Reading an antibody interface on nitrous oxide reductase

The surface covered here belongs to nitrous oxide reductase from Bacteroidota, possibly a single domain of it. It consists largely of loops, bordered by helices and strands, and mixes hydrophobic side chains with polar groups. The binder is an antibody Fv.

Target sequence: MRFTIQKVIFLFCLTAISCKPKAEPIVYGSDSCHYCKMTIVSQQFASELVTQKGRVYKFDAVECMVQQLADDSVKQNSLFLVHDYLSKTNNFIDAMTAYYVISEDIQSPMGAHLAGFKDLRQAEQFKEKHKGEIFTWKELQAKINH

Starting Fv: VH: EVQLQQSGPVLVKPGASVKISCKASGYISIFTFIHWVRQSNGKSLEWIGRILLDGGFISYKHNFKDKASLTVDKSSSTAYMELHSLTSEDSAVYYCARFTFDYWGQGTTLTVSS VL: QAVVTQESALTTSPGETVTLTCRSSTGEVMKGQRFNWVQEKPDHLFTGLIAGTKNRMPGVPARFSGSLIGDKAALTITGAQTEDEAIYFCALLGTTYIVFGGGTKLTVL

Computed backbone of the complex, before any changes:
């Protein structure tokens, strides 16, 4: 009975050490952008990058995360998260499946006029009303690498 | 190793226009702002405006809207500022700077003299 | 609209702690988090020091720190050195506009 309990505790510790990487909550007004070093104050534009080793990088704007990826090719197989632009509550979504709008009517904190949208339909409705361009994650990455 | 290299000093007469360049080198993205700032007699700095290196999204301080025109040559990563209808009050050192003011050009001295 | 105010001049000595302040006339809470500090050394050498009121830029010596004290952004130099003699500007970074303070001339004697 002691041996069995000790093995279970040991296995639990090993699985806890191997836990899949997770995003961290952003402390708005306190946390800083890894790329531009500005304090993160706007939930609507916040983004995160989580490496396979569990290191979390936080950004005040989508354009800061995208620029970090262009400057640092080390981040393959990372988890990328953006806040859904239209959500009024904390709503980080998978950046690789999100839709991106660049529009003069998006006042992003670092001025690229760039935001992430969970839903293509909502991004298209925004584009119709406010003009702009829609990009997938791949298209956005291709745009910055030129 | 970002560097911002500005064009050389300029001496002109009142009423002229000049075009100042700022060539960015190193790791540069189209989402990088270039700001333009001037430093007049004394120590004060005035923000003139900014432009993204993709050539879009230009902002000006209100009192410079008719004084300055910002452009970009994307192929050379060079930002330009054209200053119009110069007067002696426009004599200053003009700087370009990268988006959070982390890197600055060396400055371009403009002298407007009759 | 917004006016950013700094001390015009301060004097300190090597090894002393000195604090420079920066205040926006509007005093908005979000604006208190968006002050950047820049150092101007002789021969027009400008270098960024602090972003977002409190975040040291890469390569900046640890003796430089930024903070928010009440409605003022503060640049503190802990253990000032003779090479810190410079002009220090703060800038308020709005989303579409920038406002510089008048600059503080720091003398280290």
């Amino acid at each position: 009975m002691r041996f069995t309990i000790q093995k279970v505790i040991f296995l639990f510790c090993l699985t806890a050490i191997s836990c899949k990487p997770k995003a961290e909550p952003i402390v708005y007004g306190s946390d800083s952008c890894h790329y531009c070093k500005m304090t993160i104050v706007s939930q609507q534009f916040a983004s995160e990058l989580v490496t396979q080793k569990g290191r979390v990088y936080k950004f005040d704007a989508v354009e800061c995360m995208v620029q970090q990826l262009a400057d640092d090719s080390v981040k393959q197989n990372s988890l990328f998260l953006v806040h859904d632009y239209l959500s009024k509550t904390n709503n980080f979504i998978d950046a690789m499946t999100a839709y991106y709008v660049i529009s003069e009517d998006i006042q992003s904190p670092m001025g690229a006029h760039l935001a992430g949208f969970k839903d293509l339909r909502q991004a298209e409705q925004f584009k119709e009303k406010h003009k702009g361009e829609i990009f997938t994650w791949k298209e956005l990455q291709a745009k910055i690498n030129h | 190793e970002v560097q911002l290299q500005q064009s050389g000093p300029v001496l002109v007469k009142p009423g002229a226009s000049v075009k100042i360049s700022c060539k960015a080198s190193g790791y540069i993205s189209i989402f990088t702002f270039i700001h333009w700032v001037r430093q007049s007699n004394g120590k004060s700095l005035e923000w003139i405006g900014r432009i993204l290196l993709d050539g879009g999204f230009i902002s000006y301080k209100h009192n410079f809207k008719d004084k300055a025109s910002l452009t970009v040559d994307k192929s050379s990563s060079t930002a330009y500022m054209e200053l119009h209808s110069l007067t002696s009050e426009d004599s200053a050192v003009y700087y370009c700077a990268r988006f959070t003011f982390d890197y600055w050009g060396q400055g371009t001295t403009l002298t407007v003299s009759s | 609209q917004a006016v950013v105010t700094q001390e015009s001049a301060l004097t300190t000595s090597p090894g002393e702690t000195v604090t420079l302040t920066c205040r926006s006339s509007t005093g908005e809470v979000m604006k208190g988090q968006r002050f950047n500090w820049v150092q101007e050394k002789p021969d027009h050498l400008f270098t960024g020091l602090i972003a977002g009121t409190k975040n040291r830029m890469p390569g900046v010596p640890a003796r430089f720190s930024g903070s928010l004290i009440g409605d003022k952004a503060a640049l503190t130099i802990t253990g000032a050195q003779t090479e810190d003699e410079a002009i220090y500007f703060c800038a308020l970074l709005g989303t579409t506009y920038i406002v510089f303070g008048g600059g503080t001339k720091l003398t280290v004697l």

All structures and outcomes come from computational prediction, and none has been confirmed by experiment. Numbering is sequential along each chain. Binder residues carry the label VH or VL, and unlabelled residues belong to the target.

At the start, VH F31 lies against E63, Q67, I102, A112, L114, L140 and I144, while VH F57 covers I102, S103, E104 and H113. VL lies along the loop around M38. Each variant is compared with the reference, the best design so far, which is initially the starting Fv.

1. VH F99L with VL Q33R scores below the reference. In CDR-H3, the phenylalanine touches Y35, C36 and M110, whereas the smaller leucine reaches only M110. VL R33 keeps the contact with V41, adds T39 and hydrogen-bonds to the G29 backbone, but VL K54 loses its own bond there. The new bond may therefore be an exchange that leaves the lost packing uncompensated.

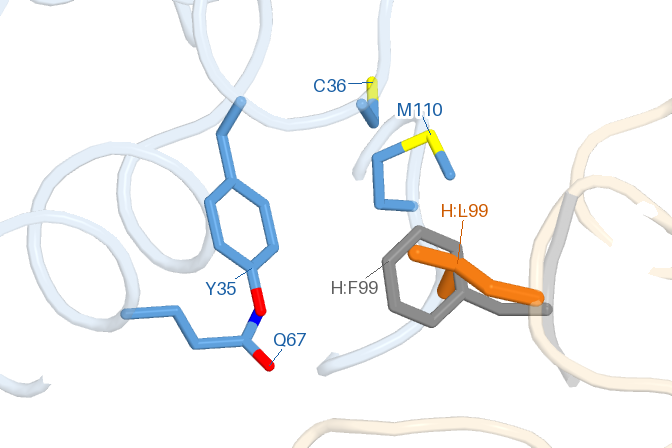
VH F99L near Y35, C36 and M110, with the old side chain gray, the new one orange and target residues blue. Only one of the repeated predictions is pictured each time, with dashes for its possible hydrogen bonds; the discussion ignores those that don't recur across predictions.

2. With VH F99L and VL R34G, the modelled interface deteriorates sharply. Leucine again holds only M110. In CDR-L1, glycine gives up the arginine's packing against M38 and its hydrogen bond to the P109 backbone, although VL Q33 now bonds there. VH F31 also loses I102 and A112. In this setting, shrinking both side chains seems to cost more than their neighbours recover.

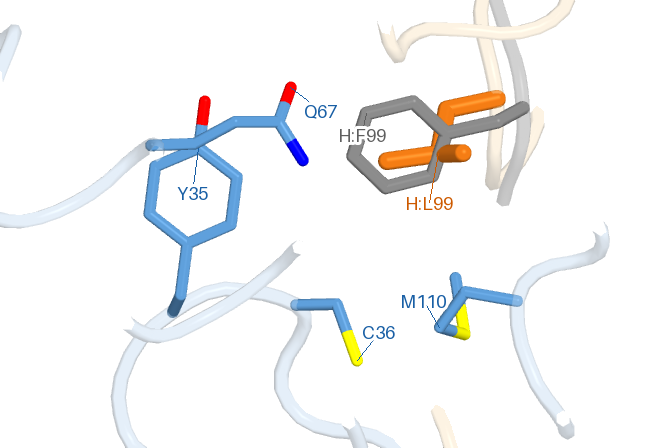
VH F99L beside Y35, C36, Q67 and M110.

3. The pair VH F99Q and VL T96Y is predicted to diminish binding. The threonine in CDR-L3 only grazes Q107, while tyrosine lies against Q107 and H113 and hydrogen-bonds to H113 and the I106 backbone. However, the polar glutamine abandons Y35 and C36, and VH F33 loses M110. These losses may outweigh the tyrosine's new contacts.

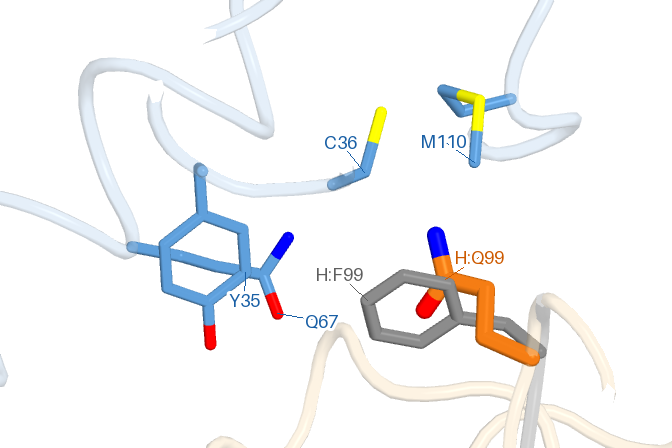
VH F99Q with Y35, C36 and M110.

4. VH F57W plus VH T100H is far inferior by the score. The model cannot place this variant reliably, so its contacts are unknown. Both mutations enlarge an interface side chain, one in CDR-H2 against I102 and H113, the other in CDR-H3 against M38. Crowding at either site is plausible.

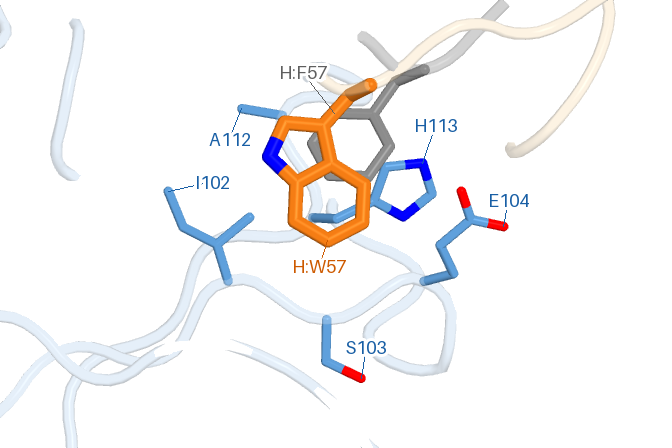
VH F57W next to I102, S103, E104 and H113.

5. Combining VH F31W, VL K54R and VL N55T scores far below the reference, and no dependable pose emerges. Tryptophan may be too bulky for the largely hydrophobic site that VH F31 occupies. In CDR-L2, the short, branched threonine may fail to reproduce the hydrogen bonds from VL N55 to T39 and the K37 backbone. The individual effects cannot be separated.

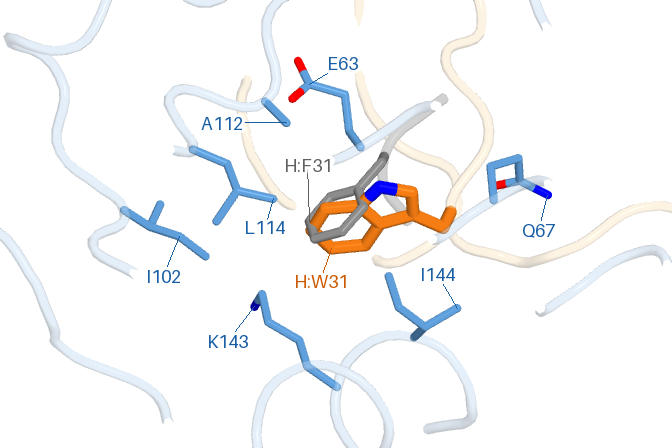
VH F31W among E63, Q67, I102, L114 and I144.

6. VH F33Y together with VL G52P is predicted to diminish binding greatly. The binding mode becomes uncertain. Tyrosine adds a hydroxyl to a ring that rests on M110 and G111. Proline restricts the backbone and has no amide hydrogen, which could disturb CDR-L2 where the VL G52 backbone bonds to T39.

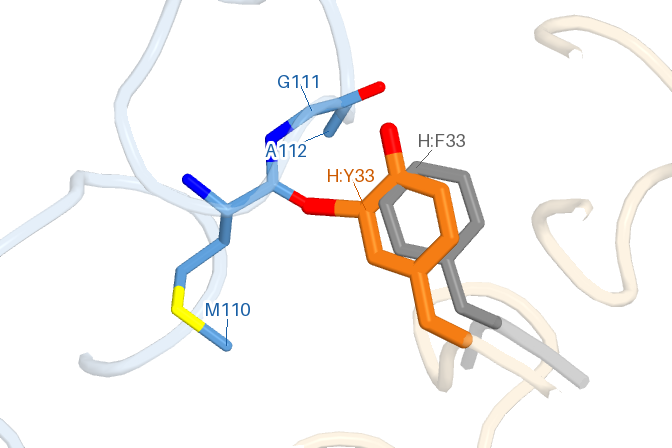
VH F33Y beside M110, G111 and A112.

7. Under VL G52D, VL P58S and VL L93D, the modelled interface deteriorates severely, again without a trustworthy pose. In the reference, VL P58 touches K37 and VL L93 touches M38. An aspartate against methionine would be costly to strip of water, and the other aspartate may not fit in place of glycine.

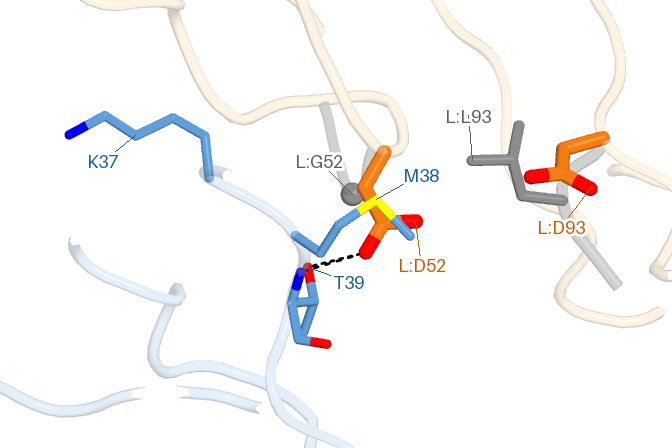
VL G52D and VL L93D near K37, M38 and T39.

8. The combination of VH F33P, VL Q33R and VL L93F is predicted to boost binding. Proline only brushes M110, but VH L52 now reaches G111, which the lost ring had covered. VL R33 hydrogen-bonds to the G29 backbone and, through its own backbone, to T39. VL F93 keeps the contact with M38, and aromatic rings generally pair well with methionine. Since VL Q33R also appears in the lower-scoring variant 1, it is no guarantee of a gain. All three mutations are carried forward in the new reference.

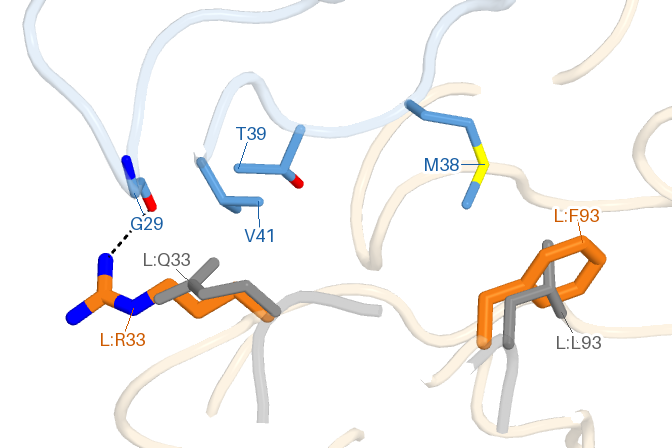
VL Q33R and VL L93F with G29, M38, T39 and V41.

9. VL R33H with VL G52A is markedly inferior by the score, and the model finds no reliable placement. Histidine may be too short to bond to G29 as arginine does. Like variants 6 and 7, this one replaces VL G52 and loses its pose. That suggests little tolerance even for a methyl group there, although other mutations accompany each case.

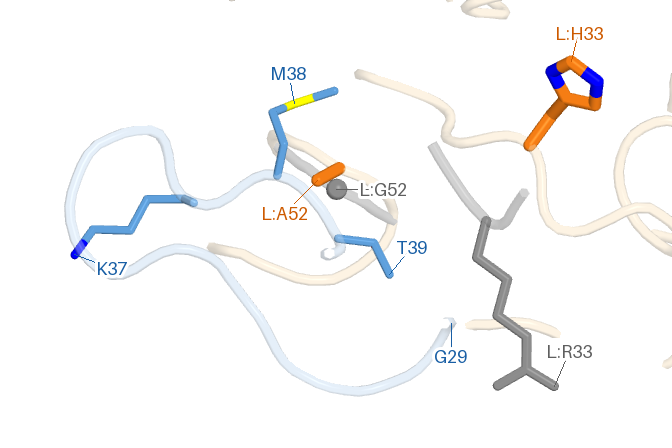
VL G52A and VL R33H, laid onto the reference's pose, near G29, K37, M38 and T39.

10. VH D54N, VH F99N and VL R33Q together score below the reference. The first mutation removes only a faint contact with K143. VH N99 loses Y35 and merely skims C36 and M110. The restored glutamine touches G29, T39 and V41 without the arginine's hydrogen bonds, and VH S29 loses its bond to Q67. As in variant 3, a polar amide seems a poor match for the aromatic and sulfur-containing patch facing VH position 99.

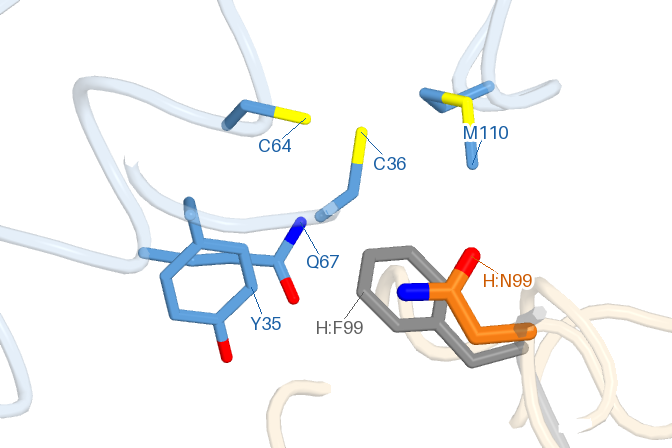
VH F99N beside Y35, C36 and M110.

11. With VH G56D, VL G32L and VL F35V, the modelled interface is essentially unchanged. VH position 56 and VL position 35 make no persistent target contact before or after, and VL L32 only grazes V41. The mutations probably lie too far out to matter much, and the reference stands.

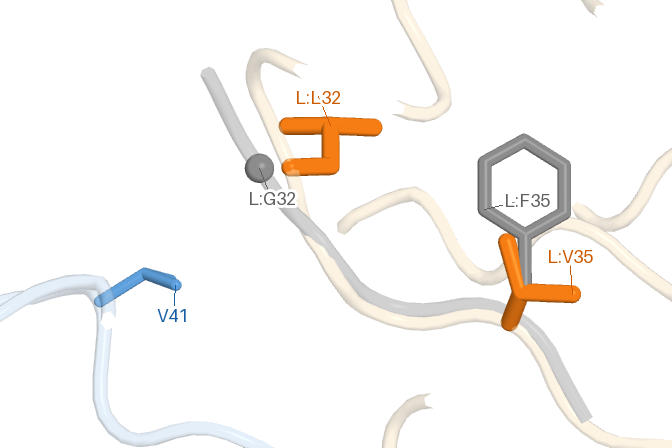
VL G32L and VL F35V near V41.

12. The set VH L52S, VH F57H and VL K54R is inferior by the score. Serine loses the leucine's packing on A112 and hardly reaches G111. Histidine retains I102 and H113 and adds A112, but lets go of S103 and E104. VL R54 bonds to the S30 backbone just as lysine does, so the smaller, more polar CDR-H2 side chains are the likelier cause.

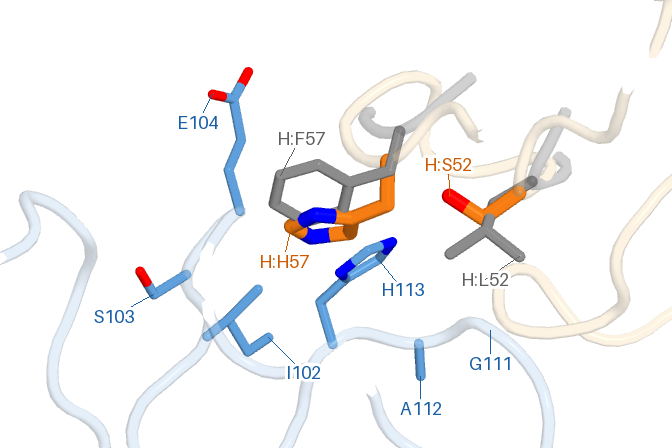
VH F57H and VH L52S against I102, S103, E104, G111, A112 and H113.

13. VH I30L, VH F99L and VL G32Y score about level with the reference. VH L30 trades K143 for N145 and H146 and forms a backbone hydrogen bond with I144, while VL Y32 only brushes V41. This time VH L99 keeps Y35, C36 and M110, and VH T100 engages C36. VH F31 loses I102 and A112, so gains and losses may cancel. The mutations are not kept.

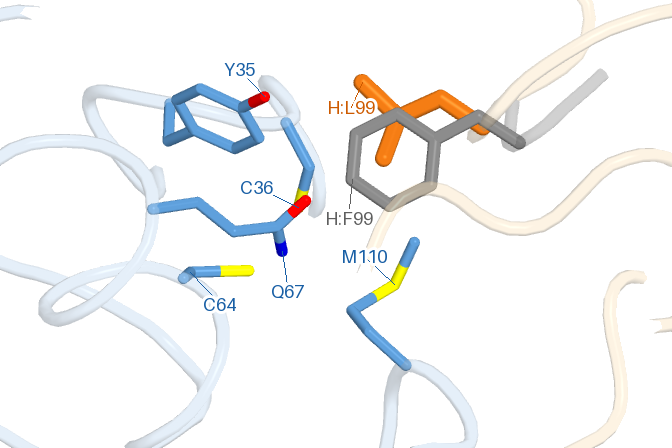
VH F99L with Y35, C36, C64 and M110.

14. When VH F99L and VL R34G are made on the current reference, the modelled interface improves. Leucine holds only Y35, but VH T100 picks up C36. Glycine gives up the arginine's packing on M38 and V41 and its bond to the P109 backbone. VL R33 takes over that bond and pairs backbone to backbone with T39, while VL G52 loses its bond to T39. The same mutations fare very badly in variant 2, which lacks the changes from variant 8. A plausible reading is that VL G34 gives VL R33 room to settle. Both mutations are kept.

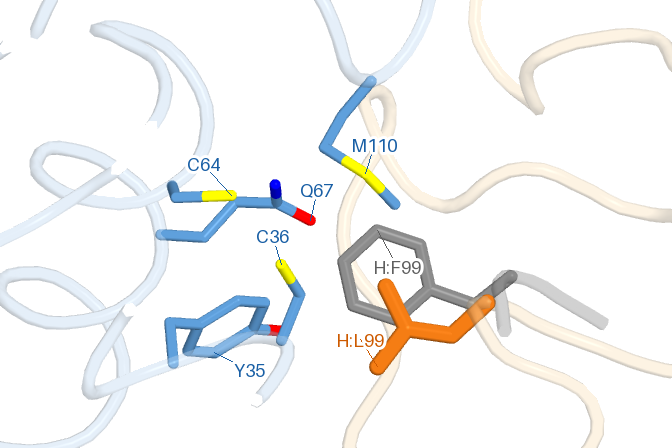
VH F99L near Y35, C36, Q67 and M110.

Variant 14 is the best design overall and scores far above the start, with a confidently predicted interface. It carries VH F33P, VH F99L, VL Q33R, VL R34G and VL L93F.

Final Fv: VH: EVQLQQSGPVLVKPGASVKISCKASGYISIFTPIHWVRQSNGKSLEWIGRILLDGGFISYKHNFKDKASLTVDKSSSTAYMELHSLTSEDSAVYYCARLTFDYWGQGTTLTVSS VL: QAVVTQESALTTSPGETVTLTCRSSTGEVMKGRGFNWVQEKPDHLFTGLIAGTKNRMPGVPARFSGSLIGDKAALTITGAQTEDEAIYFCALFGTTYIVFGGGTKLTVL

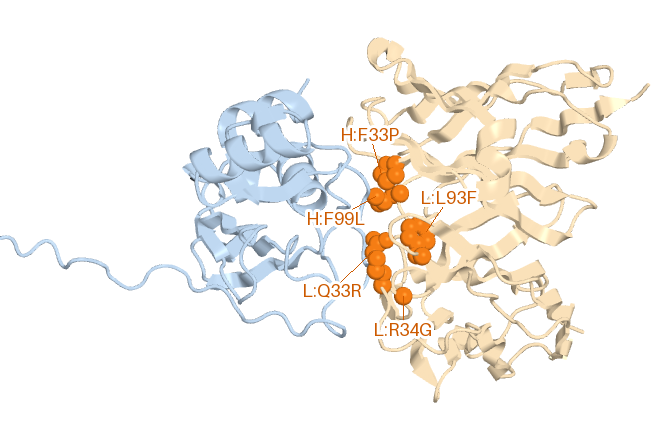
The final complex, with the target pale blue, the binder pale orange and side chains that differ from the start as orange spheres.

On the VH side, the predictions favor hydrophobic packing: VH F31 among A112, L114, L140 and I144, VH F57 over I102 and H113, and VH L52 on G111 and A112. VH S29 adds a hydrogen bond to Q67. VH position 99 suits phenylalanine or, depending on its surroundings, leucine against Y35, with the small VH T100 beside C36 and M38.

On the VL side, they favor a hydrophobic partner for M38, such as VL F93, and hydrogen bonds to the target's loops. VL K54 bonds to the S30 backbone, and VL N55 to S32 and the K37 backbone. VL R33, beside VL G34, bonds to T39 and P109 and forms a salt bridge with D60.

The predictions disfavor variants with tryptophan at VH position 31 or 57, an amide at VH position 99, smaller polar residues at VH positions 52 and 57, aspartate facing M38, or a replacement for VL G52. These preferences are inferred from grouped mutations, so each needs judging in the context of its neighbours.